The target is a DUF3006 domain-containing protein from a Clostridiaceae bacterium.

Target sequence: MTGIIDRFEGGFAVVELPDGIQNFALSDCPLDLSEGQVVIIEGGSITGIDEAATAARAEKLRSRFAHLKRRSDG

Starting binder sequence: SNEFEEFSEEEIRETFRIMKMLYKAAVKKNGGKPVLEFDLQKMSFETFEEIFRADASFIIRIFFLLFDLNQ

Computed backbone of the complex, before any changes:
């Protein structure tokens, strides 16, 4: 399953899941995590970063801003 | 000229998270050296929201810069 990193608190990643918010301990995760990344969760732990889903989130925001930039120019 | 509620707090938070992610990746690609005149990784959300609401065009330009640096 996947979730989106909302923020970090006290050694935990606070992750938004379809079922709600869940905290994951960073002490067991060797990954270089950042807010906004889509992460893969297996067996109650973050096991990877979903790079394609993460890139898709950035691309969606780019598209939204491209519309606003055209409007702002003109 | 009031932009009629163009951005909710939620949208600004989402923008902030994505921009911090892109900034961190761009700095890593740049050998750990800054790519902006300010340190987005150290900015609070409150400060980011203030800047975004004051000048959305500025934030959008920075977003495009960071996005392009990650391509």
């Amino acid at each position: 399953m996947t979730g989106i990193i909302d923020r970090f608190e006290g050694g935990f990643a606070v992750v938004e899941l379809p079922d709600g918010i869940q905290n994951f301990a960073l002490s067991d995760c060797p990954l270089d995590l950042s807010e906004g990344q889509v992460v893969i969760i297996e067996g109650g732990s973050i096991t990877g970063i979903d790079e394609a889903a993460t890139a898709a989130r950035a691309e969606k925001l780019r598209s939204r801003f491209a519309h606003l930039k055209r409007r702002s120019d003109g | 000229s009031n932009e009629f509620e163009e951005f909710s707090e939620e949208e600004i938070r989402e923008t902030f998270r994505i921009m911090k992610m892109l900034y961190k990746a761009a700095v890593k690609k740049n050998g750990g050296k800054p790519v902006l005149e300010f340190d987005l990784q150290k900015m609070s959300f409150e400060t980011f929201e203030e800047i975004f609401r004051a000048d959305a065009s500025f934030i959008i330009r920075i977003f495009f810069l960071l996005f392009d640096l990650n391509q």

The structures and outcomes described here are computed predictions, plausible but untested by measurement.

## Mutant 1: F67->W

Binder F67, in helix 3, rests against target A58, E59 and R62. Does F67->W at least match its parent, the starting design?

Prediction: Yes, and surpasses it. Tryptophan meets the same residues, and its broader ring probably covers more of the target helix. This mutant becomes the parent, the design to beat.

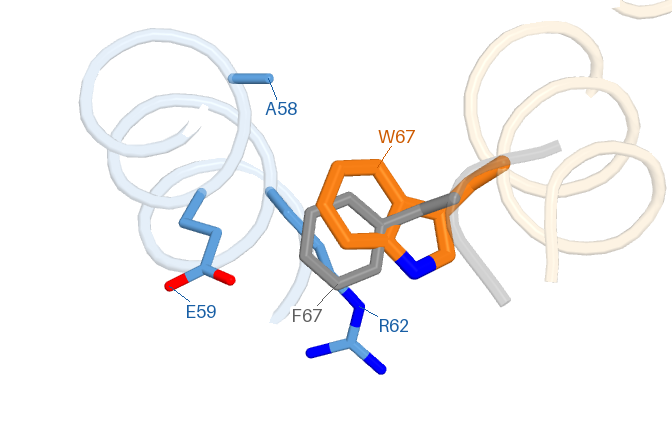
F67->W beside target A58, E59 and R62, with the old side chain gray, the new one orange and the target's residues blue. The close-ups each come from a single predicted structure, whose polar contacts are dashed; the discussion ignores those that don't recur across predictions.

## Mutant 2: E3->P and R61->D

Binder E3, in the opening loop, forms a salt bridge with target R71, while binder R61 in helix 3 has no lasting contact. Will this mutant keep, gain or lose binding?

Prediction: It likely loses binding. Proline only grazes R71, and the new aspartate pairs with target K69, while binder F52 leaves target F65. Either edit could be responsible, and neither is kept.

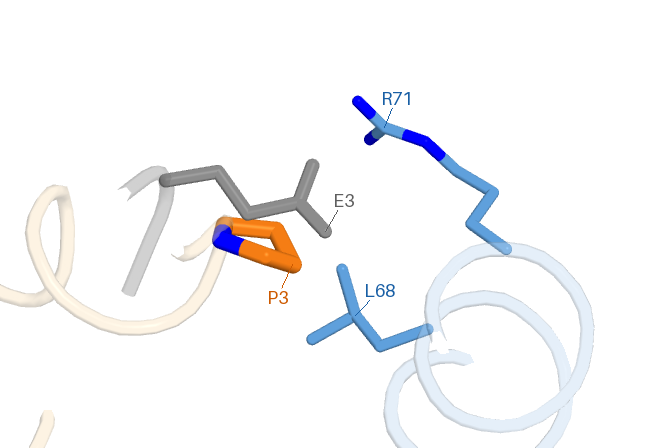
E3->P near target L68 and R71.

## Mutant 3: F52->L and I60->A

Binder F52 in helix 2 and I60 in helix 3 both lean on target F65. Does this mutant retain less affinity than the parent?

Prediction: Yes, it retains less. Alanine still reaches F65, but leucine loses steady contact. The smaller side chains probably leave that ring less well enclosed, and the parent stays.

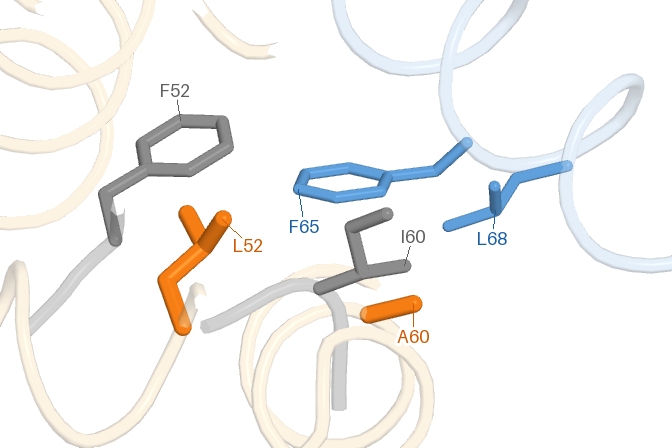
I60->A and F52->L near target F65 and L68.

## Mutant 4: K24->V

Binder K24, in helix 1, hydrogen-bonds to target S34 and the backbone of target L33. Is the design a worse binder after K24->V?

Prediction: Yes, it binds worse. Valine just brushes S34. Short and nonpolar, it seems a poor partner for this polar loop, so lysine stays.

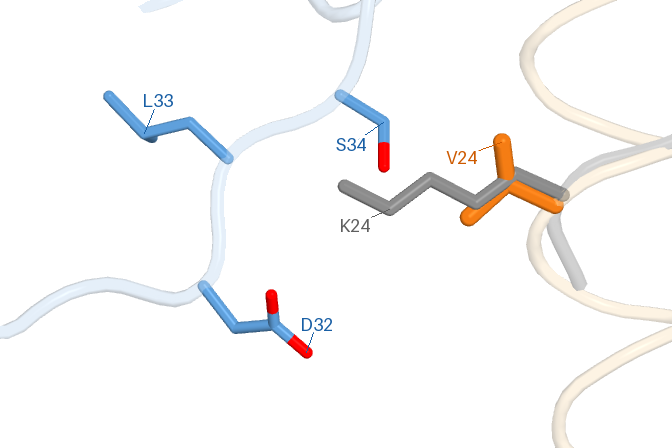
K24->V beside target D32, L33 and S34.

## Mutant 5: K24->L and W67->Y

Binder K24 bonds to target L33 and S34, and binder W67 covers target A58, E59 and R62. Does this pair of edits reduce binding?

Prediction: Yes, it does. Tyrosine keeps tryptophan's neighbours, but leucine hardly reaches S34. The missing hydrogen bonds are a plausible cause, though the smaller ring may contribute. The parent is unchanged.

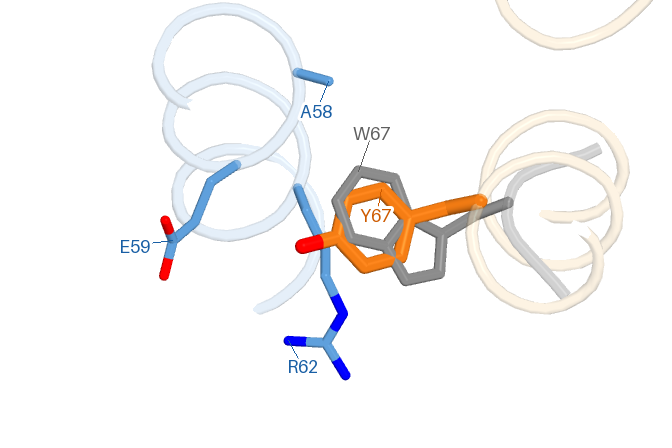
W67->Y against target A58, E59 and R62.

## Mutant 6: K24->I and F63->Y

Besides K24's hold on the target loop, this changes binder F63 in helix 3, which nestles among target L61, R62 and F65. Where does the mutant rank?

Prediction: Below the parent, which stays. Tyrosine keeps those contacts and adds a hydrogen bond to the backbone of target A58, while isoleucine forfeits lysine's bonds. That loss may be enough, leaving tyrosine's own effect unknown.

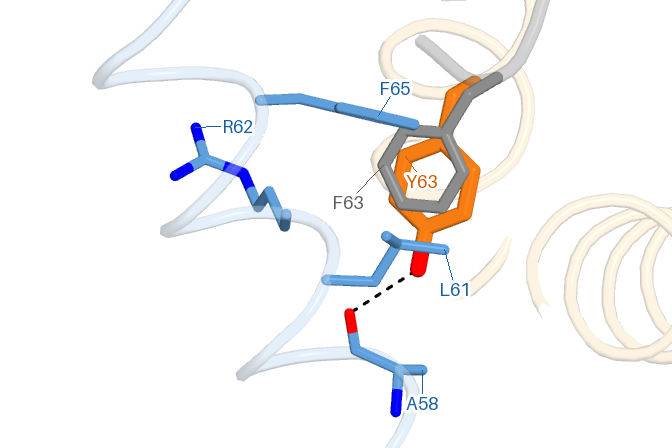
F63->Y among target A58, L61, R62 and F65.

## Mutant 7: I18->L and F64->Y

Binder I18 in helix 1 touches target R57, A58 and L61. Binder F64 in helix 3 lies against target R62, F65, A66 and K69. Is the mutant at least as good as the parent?

Prediction: No, it falls far short and is dropped. Both positions keep their neighbours, and tyrosine even adds hydrogen bonds to the backbone of R62 and A66. The contacts do not explain the loss.

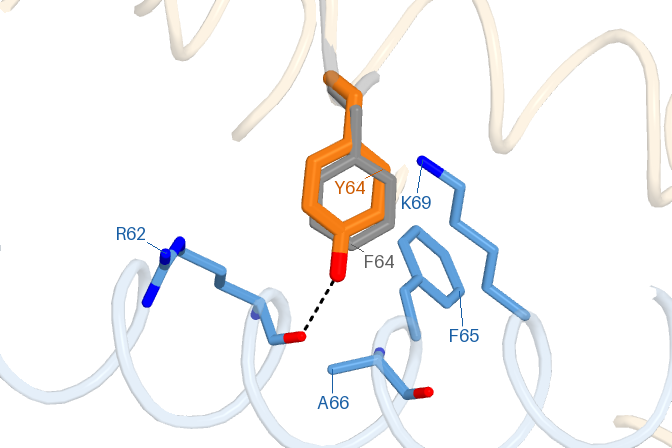
F64->Y beside target R62, F65, A66 and K69.

## Mutant 8: K24->Q and F64->L

Binder K24 bonds to target L33 and S34, while binder F64 spans target R62, F65, A66 and K69. Should we expect binding to hold, rise or fall?

Prediction: It likely falls, so the parent stands. Glutamine keeps the bond to S34 but not to L33, and leucine no longer reaches R62. Each replacement appears to do only part of the original job.

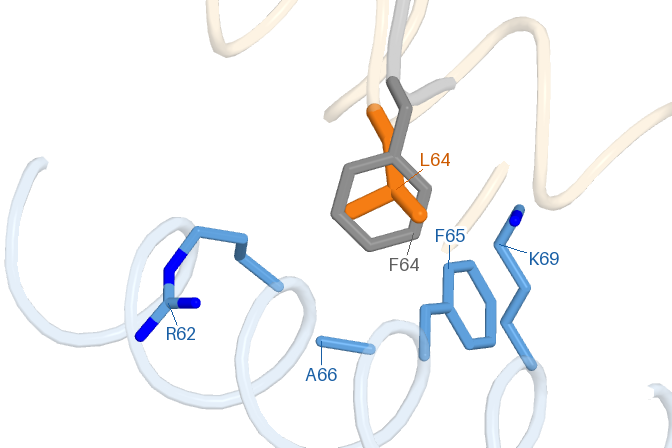
F64->L beside target R62, F65, A66 and K69.

## Mutant 9: T15->S and I18->E

In binder helix 1, T15 touches target L61 and F65, and I18 touches target R57, A58 and L61. Is less affinity retained?

Prediction: Yes, less, and both edits are dropped. Serine loses F65, while glutamate loses A58 but forms a salt bridge with R57. The charge pair apparently cannot repay the lost nonpolar packing.

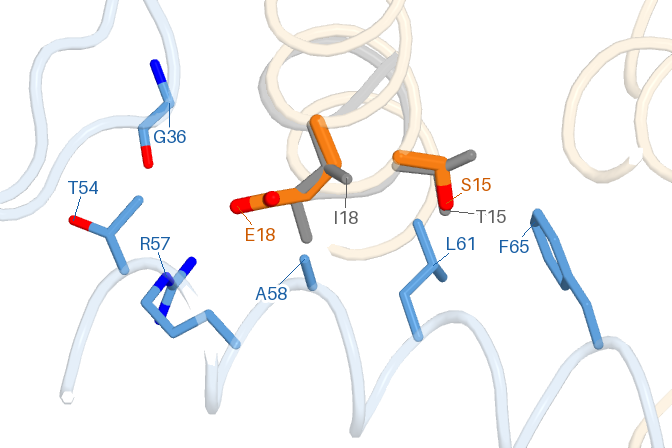
I18->E and T15->S near target R57, A58, L61 and F65.

## Mutant 10: I18->L

Binder I18, against target R57, A58 and L61, now changes alone. Does I18->L make a worse binder?

Prediction: No, it binds about the same, and the parent is retained. Leucine offers similar nonpolar bulk to the same neighbours. This points to F64->Y as the trouble in mutant 7, perhaps because its hydroxyl is awkward to accommodate there.

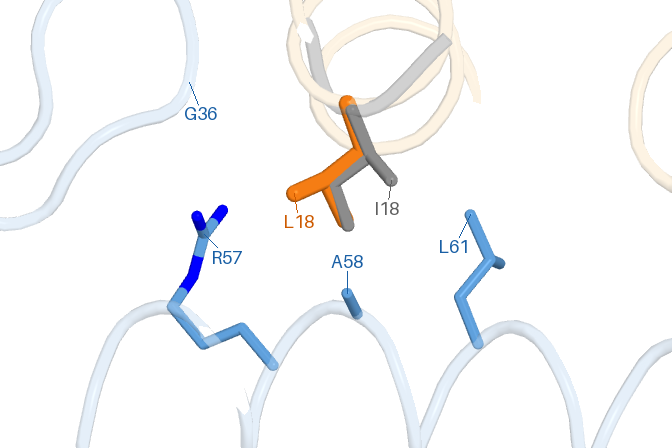
I18->L beside target R57, A58 and L61.

## Mutant 11: F7->M and F64->D

Binder F7, in the opening loop, sits against target R64 and L68. Binder F64 covers target R62, F65, A66 and K69. Do these edits reduce binding?

Prediction: Yes, they do, and neither is kept. Methionine loses L68, and aspartate trades all of the ring's packing for a salt bridge with K69. The target helix seems to prefer broad nonpolar cover.

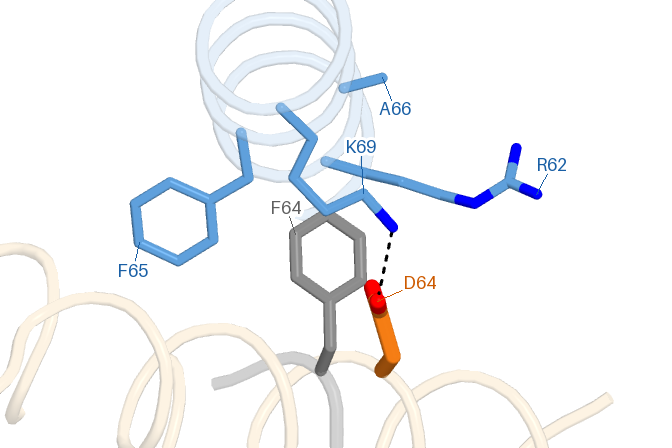
F64->D near target R62, F65, A66 and K69.

## Mutant 12: R17->K and F52->Y

Binder R17 in helix 1 pairs with target D6 and E16 but lies near the like-charged target R57. Binder F52 touches target F65. How should this mutant be ranked?

Prediction: Level with the parent, which stays. Lysine keeps the bridge to D6, loses E16 and avoids R57, while tyrosine only skims F65. Lost attraction and relieved repulsion may roughly cancel.

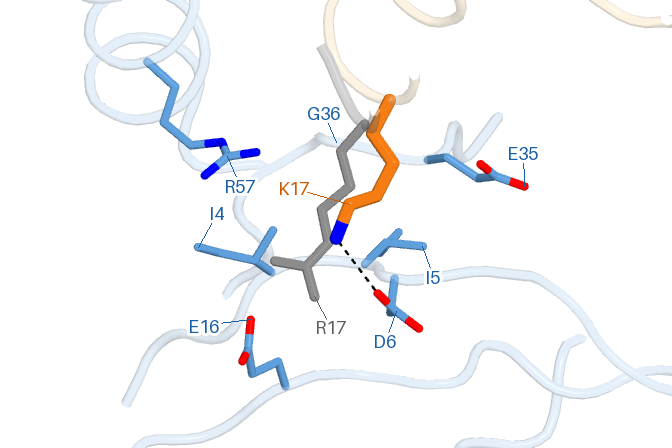
R17->K near target D6, E16, E35 and R57.

## Mutant 13: E3->P and M21->R

Binder E3 pairs with target R71, and binder M21 in helix 1 lies over target G36, Q37 and T54. Does this mutant clear the bar set by the parent?

Prediction: Yes, it surpasses it and becomes the new parent. Proline settles against target L68, and arginine keeps only T54. Arginine's charge might suit the nearby acidic loop, but it forms no salt bridge. The contacts leave the gain unexplained, and neither edit can claim it alone.

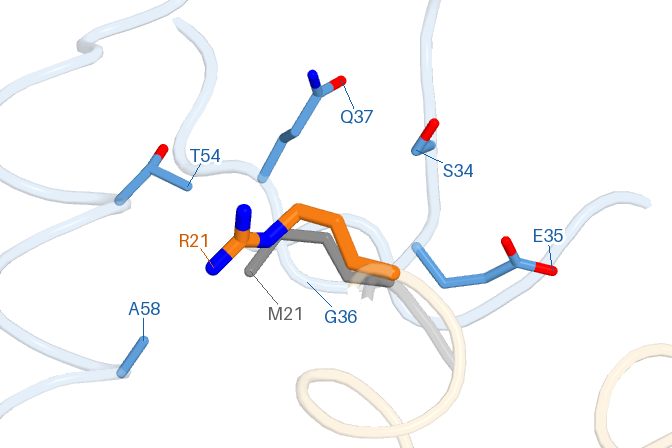
M21->R near target E35, G36, Q37 and T54.

## Mutant 14: F63->L and F64->L

Together, binder F63 and F64 cover target L61, R62, F65, A66 and K69. Is binding kept, gained or lost?

Prediction: Much of it is likely lost, and the parent stays. Binder L63 keeps target L61 and F65, but binder L64 reaches only K69. Nonpolar character alone seems insufficient without the rings' size and flat faces.

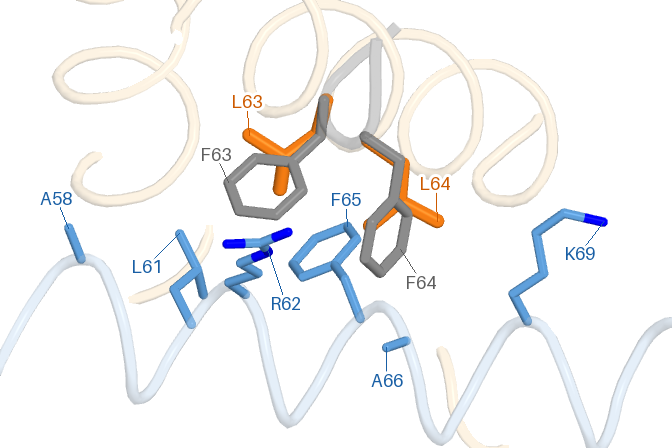
F64->L and F63->L along target L61, R62, F65, A66 and K69.

## Mutant 15: Q41->D and W67->Y

Binder Q41, in a loop, hydrogen-bonds to target E35, and binder W67 now rests on target A58 and R62. Does this mutant retain less affinity?

Prediction: Yes, far less, so it is discarded. Aspartate puts a negative charge beside E35, and binder K24 turns from target L33 and S34 to pair with E35. Tyrosine touches target A58, E59 and R62. Repulsion is a plausible cause, though tyrosine may share the blame.

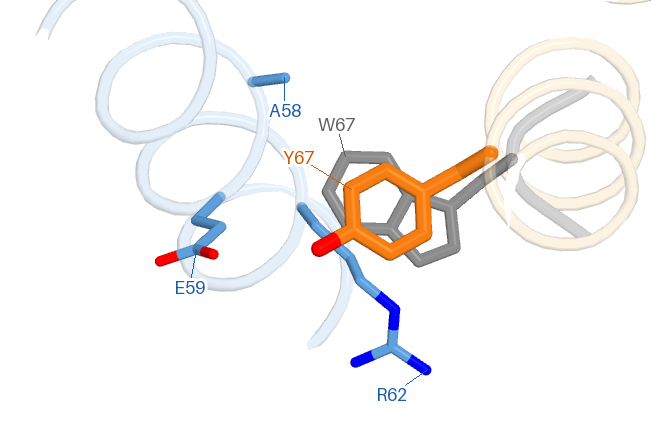
W67->Y beside target A58, E59 and R62.

## Mutant 16: F7->R and R21->N

Binder F7 now contacts target R64, F65 and L68, while binder R21 touches target T54. Is the result a worse binder than the parent?

Prediction: Yes, it binds worse, and the parent remains. Asparagine swaps T54 for a hydrogen bond to target S34. Binder R7 scarcely meets L68, which binder F4 also leaves. Uncovering this nonpolar patch is a likely cost.

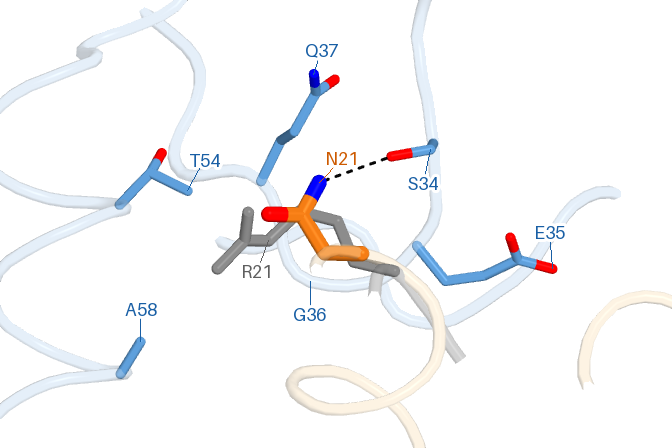
R21->N near target S34, E35 and T54.

## Mutant 17: R21->M and W67->Y

Binder R21 leans on target T54, and binder W67 on target A58 and R62. Do these edits weaken binding?

Prediction: Yes, they weaken it and are dropped. Methionine regains target G36 and Q37, and tyrosine adds target E59, so the contacts offer little explanation. Every mutant with W67->Y has fared worse, though it has always come with another edit.

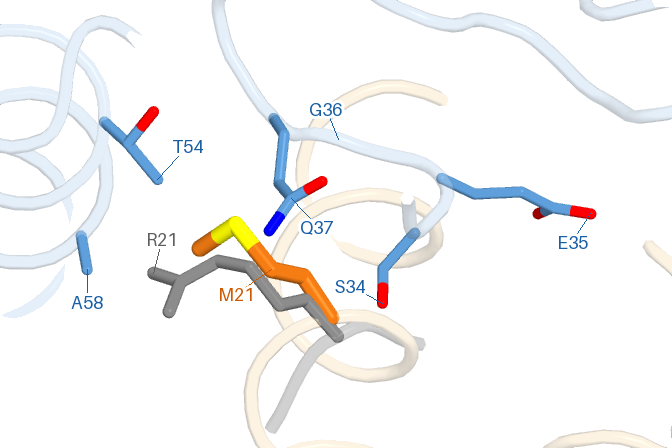
R21->M near target G36, Q37 and T54.

## Mutant 18: I18->L and F63->D

Binder I18 touches target A58 and L61, and binder F63 sits among target L61, R62 and F65. Where does this mutant stand?

Prediction: Far below the parent, which stays. Leucine keeps its contacts, but aspartate retains only F65. Since I18->L was neutral in the previous parent, the likely cause is a small charged group replacing a ring on a nonpolar patch.

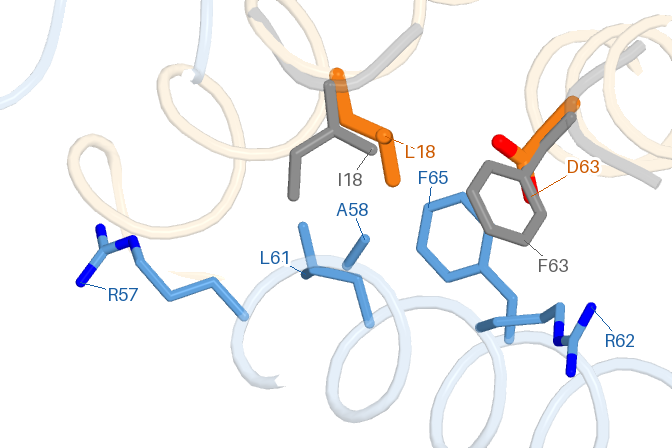
I18->L and F63->D near target A58, L61, R62 and F65.

## Mutant 19: P3->D and D68->R

Binder P3 rests on target L68, while binder D68 in helix 3 has no persistent contact. Is this mutant at least the parent's equal?

Prediction: Yes, it surpasses it and is kept. Aspartate restores a salt bridge with target R71, although binder K24 loses its bond to target S34. Binder R68 makes no steady contact. The bridge may help, but the edits' effects cannot be separated.

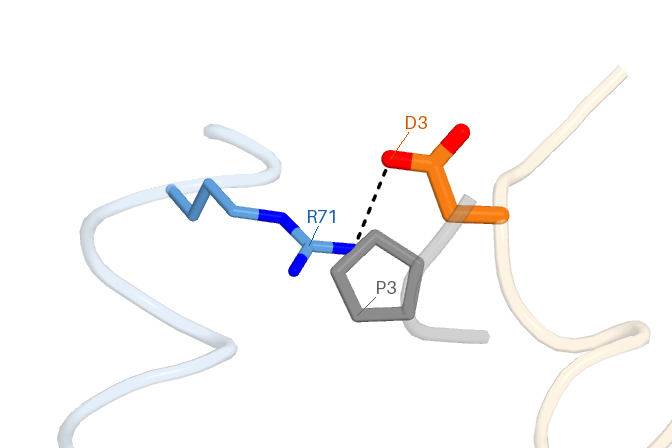
P3->D beside target R71, with the old binder laid onto the new pose.

## What this target wants

Mutant 19 is the best design, predicted to bind far better than the start, with a confidently modelled interface. Its net edits are E3->D, M21->R, F67->W and D68->R.

Final binder sequence: SNDFEEFSEEEIRETFRIMKRLYKAAVKKNGGKPVLEFDLQKMSFETFEEIFRADASFIIRIFFLLWRLNQ

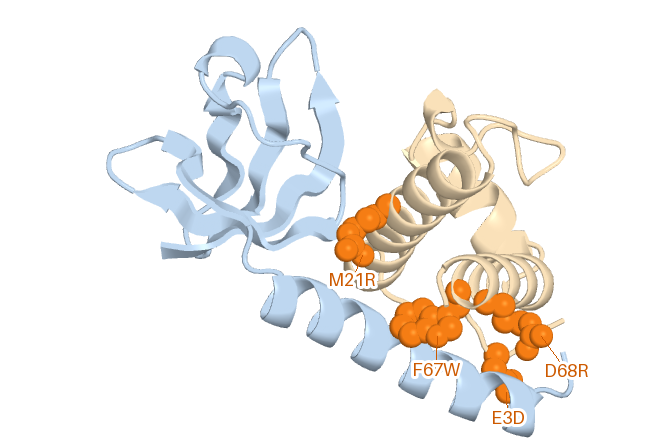
The final complex, with the target pale blue, the binder pale orange and side chains that differ from the start as orange spheres.

The predictions favor broad nonpolar cover of the target helix from A58 to K69. Binder F63 and F64 appear central, and tryptophan at 67 is the only gain traced to a single edit. Binder F7, T15, F52 and I60 help enclose target F65, and position 18 accepts isoleucine or leucine.

Around that core, the models favor complementary charges: binder D3, E11 and E14 face target R71, R64 and R57, while binder R13, R17 and K20 meet target D6, E16 and E35. Lysine is the preferred residue tried at binder 24, although its hydrogen bonds do not persist in the final model. Binder R21 and R68 arrive in improved mutants, but their own contributions are uncertain.

The predictions argue against shrinking the core rings, trading nonpolar packing for salt bridges, tyrosine at binder 64, nonpolar residues at binder 24, and a negative charge beside target E35.